# Stepwise changes to a nanobody against a bacterial DUF6984 domain-containing protein

The target is a bacterial DUF6984 domain-containing protein: MELNRKPTNQEVKLITLLLDKSGLSFPDDWYKKLLVCQINDGEMRSLHLFPEGKIIENRSFGEQISEYQFKDSDGVDVIVSLNIDDNGELFELDIWKTNFEKLIQLPD

The starting nanobody, numbered sequentially along its chain, is: EVQLVESGGGLVQPGGSLTLSCAASGSTSNINYMAWYRQAPGKKRELVAGILPSGTTNYMDSVKGRFTISRDNAKNSVYLQMNSLRAEDTAVYYCAARKQSASRGAYWGQGTLVTVSS

Modelled complex:
């Protein structure tokens, strides 16, 4: 069962890296009220993002604002995308392990 | 719904070249990662090369310097130029695409056979 929760420190670090790569400005405290929900994607650990703790239904994908690639602990490439909705709010952290297996470890 | 159609496979001698093409059709507006995977008999499907809309690429180690992936974002097409082919490159090659939402898995083509043999 996936429940809305605060992001872990590793998740915050990854989203921060992706926000920095985007070149867009977000409030310094964007993470403090953020809630996340793990997407059921075979344990690749993608997240729905709910800024300001607001659980809003019927949000639509807007665009990807940054991307990042890393190697999992087993050497398999993992693709990460940070996405915003059509109102410009944080929407999704998409994590895709390219062999479609479970993610072993987030980077850091 | 995305449909992927591969072409360009065939029989080629070692040291030869082939170009694989894959065209995506259907609901293609938010396709993100496009890639080529391959599967040899008795082996697991493995990533050969992938490419993001930005043009950022990744390759498996054994094909670096021999294979080049490219894409045409306007045509939603991806290409694999395979040079200096070796017998171990023999496999069914599959085109794959993912949309920019984590709620969905990859879309797959039906595959195109590449045989490298004397």
């Amino acid at each position: 069962m996936e429940l809305n929760r605060k992001p872990t420190n590793q998740e915050v670090k990854l989203i921060t890296l992706l926000l920095d790569k985007s070149g867009l400005s977000f409030p310094d405290d964007w993470y403090k009220k953020l809630l996340v929900c793990q997407i059921n994607d075979g344990e690749m650990r993608s997240l729905h993002l709910f800024p300001e703790g607001k659980i809003i239904e019927n949000r639509s994908f807007g665009e990807q604002i940054s991307e990042y690639q890393f190697k999992d602990s087993d050497g398999v490439d993992v693709i990460v995308s940070l996405n915003i909705d059509d109102n410009g709010e944080l929407f999704e952290l998409d994590i895709w392990k390219t062999n479609f297996e479970k993610l072993i470890q987030l980077p850091d | 719904e995305v449909q992927l159609v591969e072409s360009g496979g065939g029989l080629v001698q070692p040291g030869g070249s082939l170009t694989l093409s894959c065209a995506a059709s259907g609901s293609t507006s938010n396709i993100n990662y496009m890639a080529w995977y391959r599967q040899a008999p008795g082996k697991k499907r493995e990533l050969v090369a992938g490419i993001l809309p930005s043009g950022t690429t990744n390759y498996m180690d054994s094909v670096k310097g021999r294979f080049t992936i490219s894409r045409d974002n306007a045509k939603n097409s991806v290409y694999l130029q395979m040079n200096s082919l070796r017998a171990e490159d023999t496999a069914v090659y599959y085109c794959a695409a993912r949309k920019q939402s984590a709620s969905r898995g990859a879309y797959w083509g039906q595959g195109t056979l590449v045989t490298v043999s004397s």

All structures and effects on binding are a model's estimates, presumably reasonable but not measured.

## A106→M

With A106→M in CDR3, the nanobody far outperforms the starting design in silico. Alanine rests against target F100 alone, whereas methionine also reaches target W96. The longer nonpolar side chain probably covers this aromatic patch more fully. Nanobody S101 also gains contact with target F61, and the variant becomes the baseline.

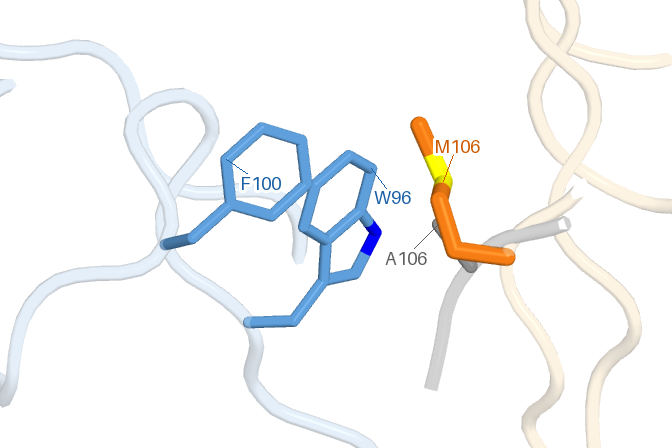
A106→M, with the old side chain in gray, the new one in orange, and target W96 and F100 in blue. Only one of the repeated predictions is pictured each time, with dashes for its possible hydrogen bonds; the text goes by what most predictions agree on, which may be fewer bonds.

## T56→H

T56→H in CDR2 leaves predicted binding essentially unchanged. Threonine and histidine both merely graze target E67 and Q69, so the ring seems to add little. A new hydrogen bond from nanobody Q100 to target N83 brings no evident benefit, and threonine stays.

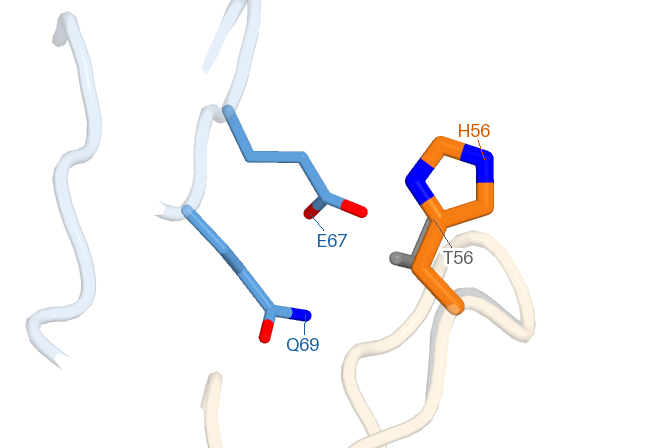
T56→H beside target E67 and Q69.

## Q100→L

Predicted affinity increases with Q100→L in CDR3. Leucine keeps the glutamine's contacts with target F61 and Q64 and adds one with target D94. A nonpolar side chain plausibly suits the phenylalanine ring better than an amide does. The change is carried forward.

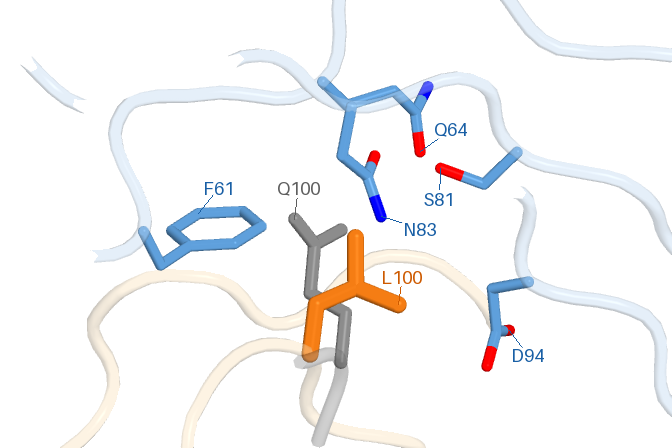
Q100→L among target F61, Q64, S81, N83 and D94.

## L52→D

The CDR2 change L52→D ranks far worse than the baseline. Leucine lies against target E67 and I79, while the aspartate variant cannot be placed on the target with confidence. No new contacts can be interpreted, but a carboxylate here would probably repel E67 and forfeit hydrophobic contact with I79. Leucine is retained.

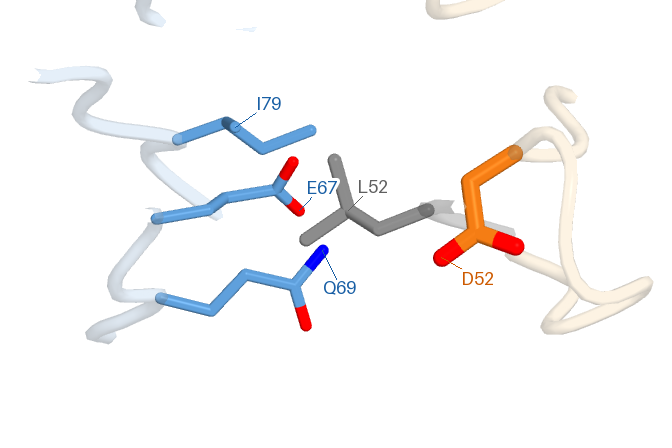
L52→D with target E67, Q69 and I79.

## S101→F

S101→F in CDR3 reduces predicted binding. Phenylalanine keeps the serine's contact with target F61 and extends to target F91. However, nanobody N32 loses its hydrogen bond to target Q64, and nanobody R104 its salt bridge to target D41. Accommodating the ring may cost more than its packing returns, and the change is dropped.

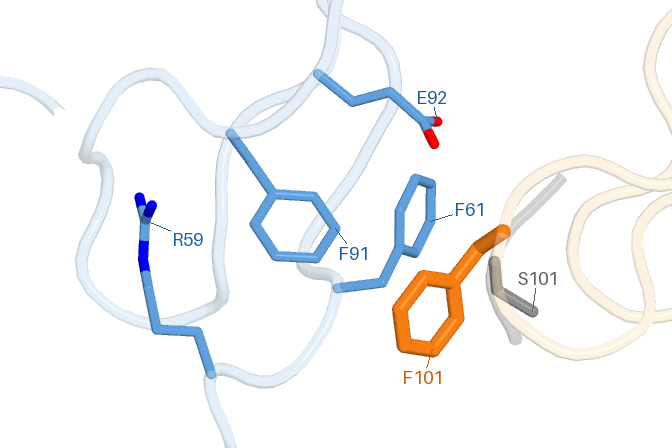
S101→F near target R59, F61, F91 and E92.

## Y33→M

By the model, Y33→M in CDR1 makes the nanobody far less likely to bind. Tyrosine spans target I79, W96 and T98, of which methionine retains only W96. Contacts in CDR2 and CDR3 also rearrange, with both gains and losses. The broad, rigid ring appears to bridge the target's strands in a way a flexible chain cannot, and tyrosine stays.

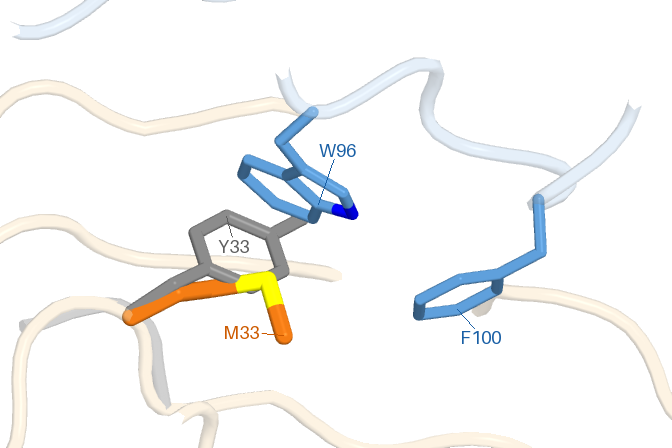
Y33→M with target W96 and F100, the old nanobody laid onto the new pose.

## R98→N

The variant with R98→N in CDR3 underperforms the baseline in silico. Arginine forms a salt bridge with target D94 and leans on target W96. The shorter, neutral asparagine loses the bridge and hardly reaches the tryptophan, suggesting that both charge and length matter. The baseline stands.

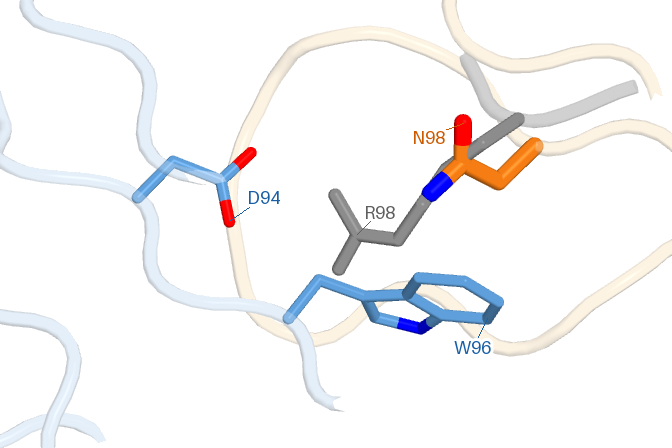
R98→N beside target D94 and W96.

## N58→L

Predicted affinity falls sharply with N58→L in CDR2. Asparagine contacts target Q69 and D77 and hydrogen-bonds to the latter. Leucine touches target D77 and I79 but cannot supply that bond, and the nanobody shifts on the target. Its framework gains contacts, while its Y33 leaves target I79 and T98. The amide, which is kept, may therefore help hold the interface in register.

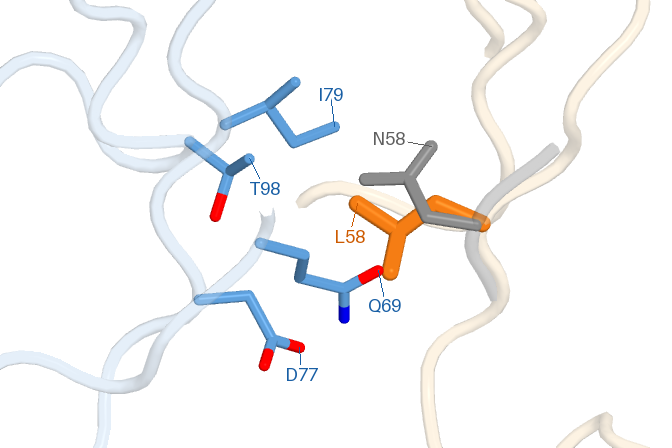
N58→L with target Q69, D77, I79 and T98, the old nanobody laid onto the new pose.

## T56→N

T56→N ranks about level with the baseline. Threonine only brushes target Q69, and asparagine sits just as loosely by target E67 and Q69. Like histidine, it seems to find no firm partner in this CDR2 arrangement, and it is not adopted.

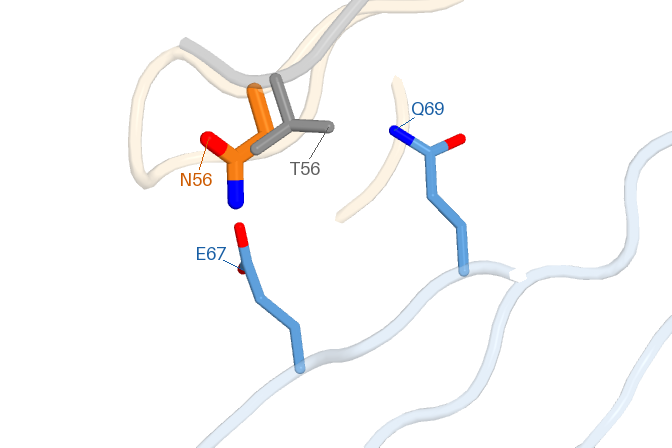
T56→N next to target E67 and Q69.

## R98→V

With R98→V, predicted binding is greatly reduced. Valine preserves contact with target W96 but cannot pair with target D94, and nanobody Y33 loses its own contact with W96. Both replacements of arginine remove the salt bridge, which points to its importance, although neighbouring contacts change too. Arginine remains.

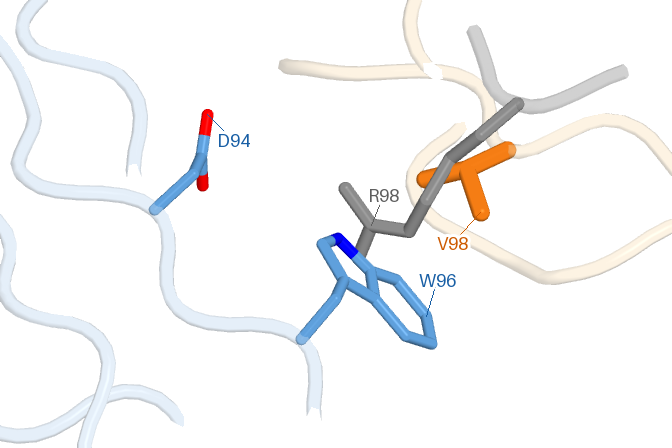
R98→V with target D94 and W96.

## R104→K

R104→K in CDR3 has little effect on predicted affinity. On the target, arginine touches I39, hydrogen-bonds to S46 and forms salt bridges with D41 and D94, whereas lysine pairs with E92 and D94. This acidic region apparently accepts a positive charge in more than one arrangement. The baseline keeps arginine.

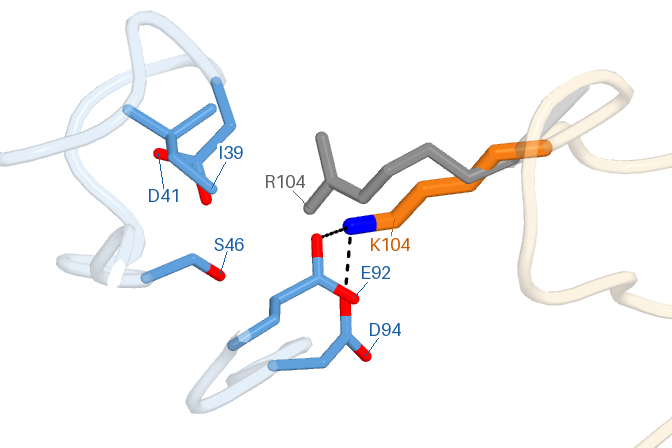
R104→K among target I39, D41, S46, E92 and D94.

## S54→G

Predicted binding improves with S54→G in CDR2. Serine hydrogen-bonds to target E67 through both side chain and backbone, and glycine keeps only the backbone bond. In return, nanobody G55 gains a backbone bond to E67, and nanobody P53 settles against target Q64. Nanobody N32 exchanges target Q64 for S81, and some CDR3 packing is lost.

Glycine's flexibility probably lets the loop lie closer along the target strand, outweighing the lost hydroxyl. This variant becomes the baseline.

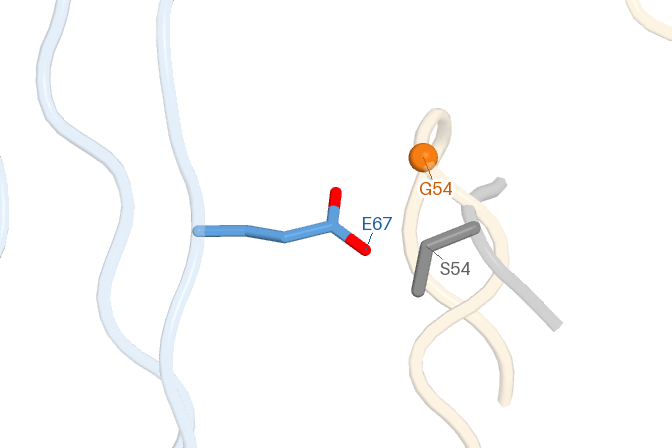
S54→G beside target E67.

## T56→S

T56→S ranks worse than the new baseline. Threonine now lies against target E67 and hydrogen-bonds to it through backbone and side chain. Serine keeps the bonds but loses the packing, and nanobody N32 loses its bond to target S81. A position that was tolerant while loosely engaged now seems to benefit from threonine's methyl group, though serine was not tried in the earlier setting. Threonine is kept.

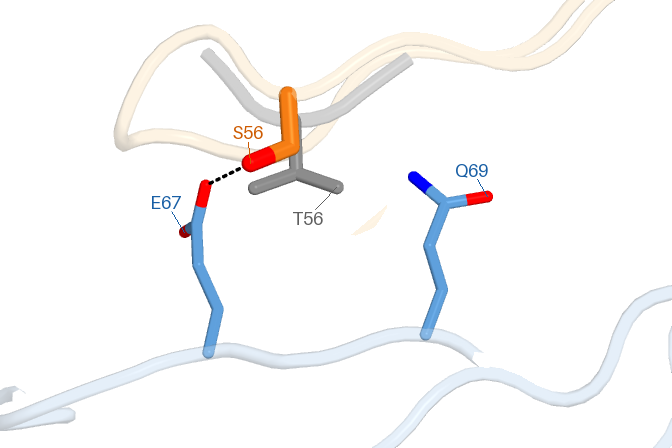
T56→S with target E67 and Q69.

## S101→G

The model finds S101→G about as likely to bind as the baseline. Serine is by now only marginally in touch with target F61, F91 and E92, and glycine likewise skims F61 and E92, so there is probably little to lose. Nanobody M106 also loses contact with target F100, without apparent cost. The change is not carried forward.

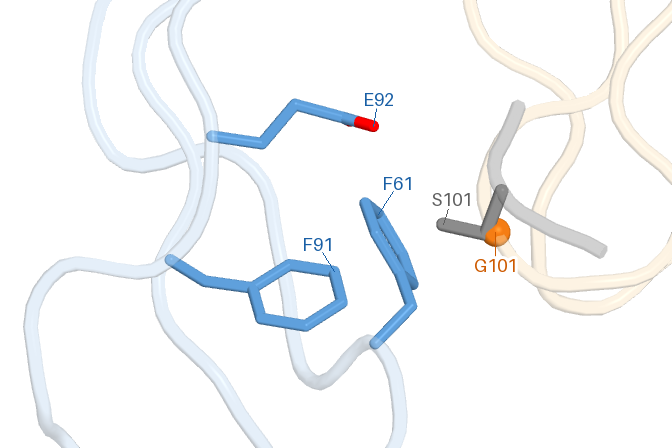
S101→G near target F61, F91 and E92.

## L100→P

L100→P in CDR3 outperforms the baseline in silico. Proline gives up the leucine's contact with target F61 but stays against target D94. The adjacent nanobody S101 now meets target I39 and D41 and hydrogen-bonds to D41, while nanobody R104 releases both. Proline may restrict the loop to a favourable shape, a different advantage from the one inferred for leucine. The change is adopted.

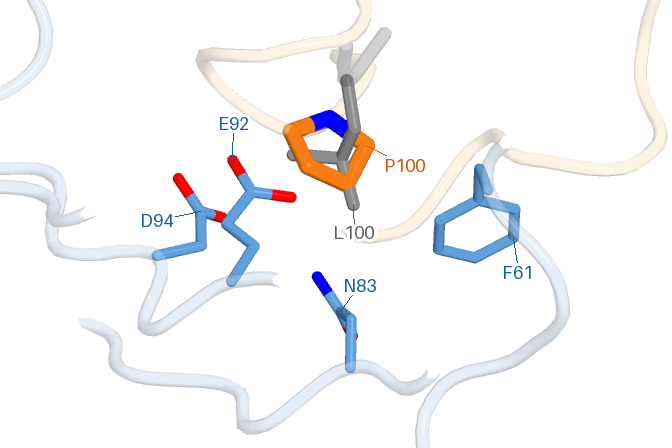
L100→P among target F61, N83, E92 and D94.

## G55→D

G55→D in CDR2 causes a large decrease in predicted affinity. Glycine makes a backbone hydrogen bond to target E67, which aspartate scarcely contacts. Nanobody Y33 also loses its packing with target T98, and nanobody N58 with target D77. Repulsion from E67 is a plausible cause, as is the loss of a backbone shape that glycine allows. Glycine stays.

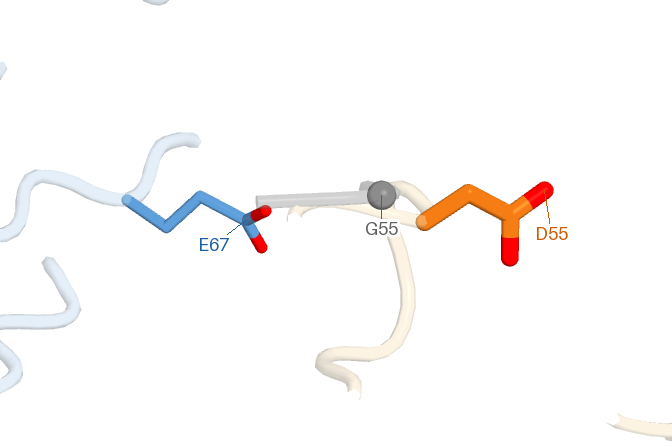
G55→D beside target E67.

## The final design and what the target favours

The best design carries S54→G, Q100→P (by way of leucine) and A106→M. It ranks far better than the start, and its interface is predicted with confidence.

Its sequence is: EVQLVESGGGLVQPGGSLTLSCAASGSTSNINYMAWYRQAPGKKRELVAGILPGGTTNYMDSVKGRFTISRDNAKNSVYLQMNSLRAEDTAVYYCAARKPSASRGMYWGQGTLVTVSS

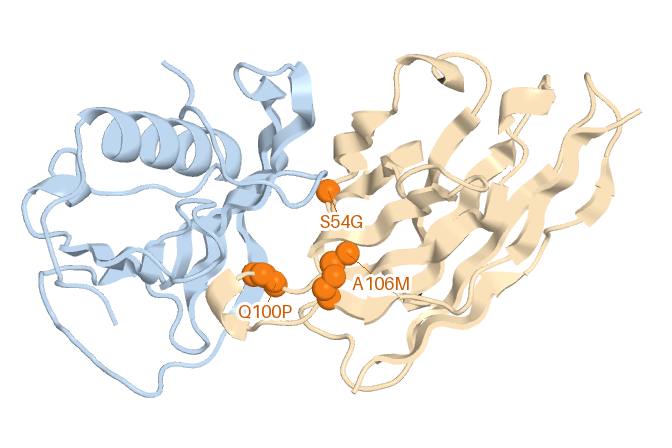
The final complex, with the target in pale blue, the nanobody in pale orange and the side chains that differ from the start as orange spheres.

The predictions favour broad aromatic and nonpolar cover over target I79, W96, T98 and F100. On the nanobody, this means a ring at Y33, leucine at 52 and methionine rather than alanine at 106, supported by framework Y37, L47 and W108.

Along target E67 and Q69, they favour a CDR2 that approaches closely enough to bond through its backbone, with glycines at 54 and 55 and threonine at 56. Asparagine at 58 adds a hydrogen-bonding amide near target Q69 and D77. In CDR3, they favour the long, positive R98 opposite target D94, proline at 100 and a small residue at 101. Position 104 accepts either arginine or lysine in the setting tested.

The changes to avoid, by the model, are acidic residues at nanobody 52 or 55 near target E67, a short neutral residue at 98, a bulky ring at 101, and loss of the Y33 ring or the N58 amide.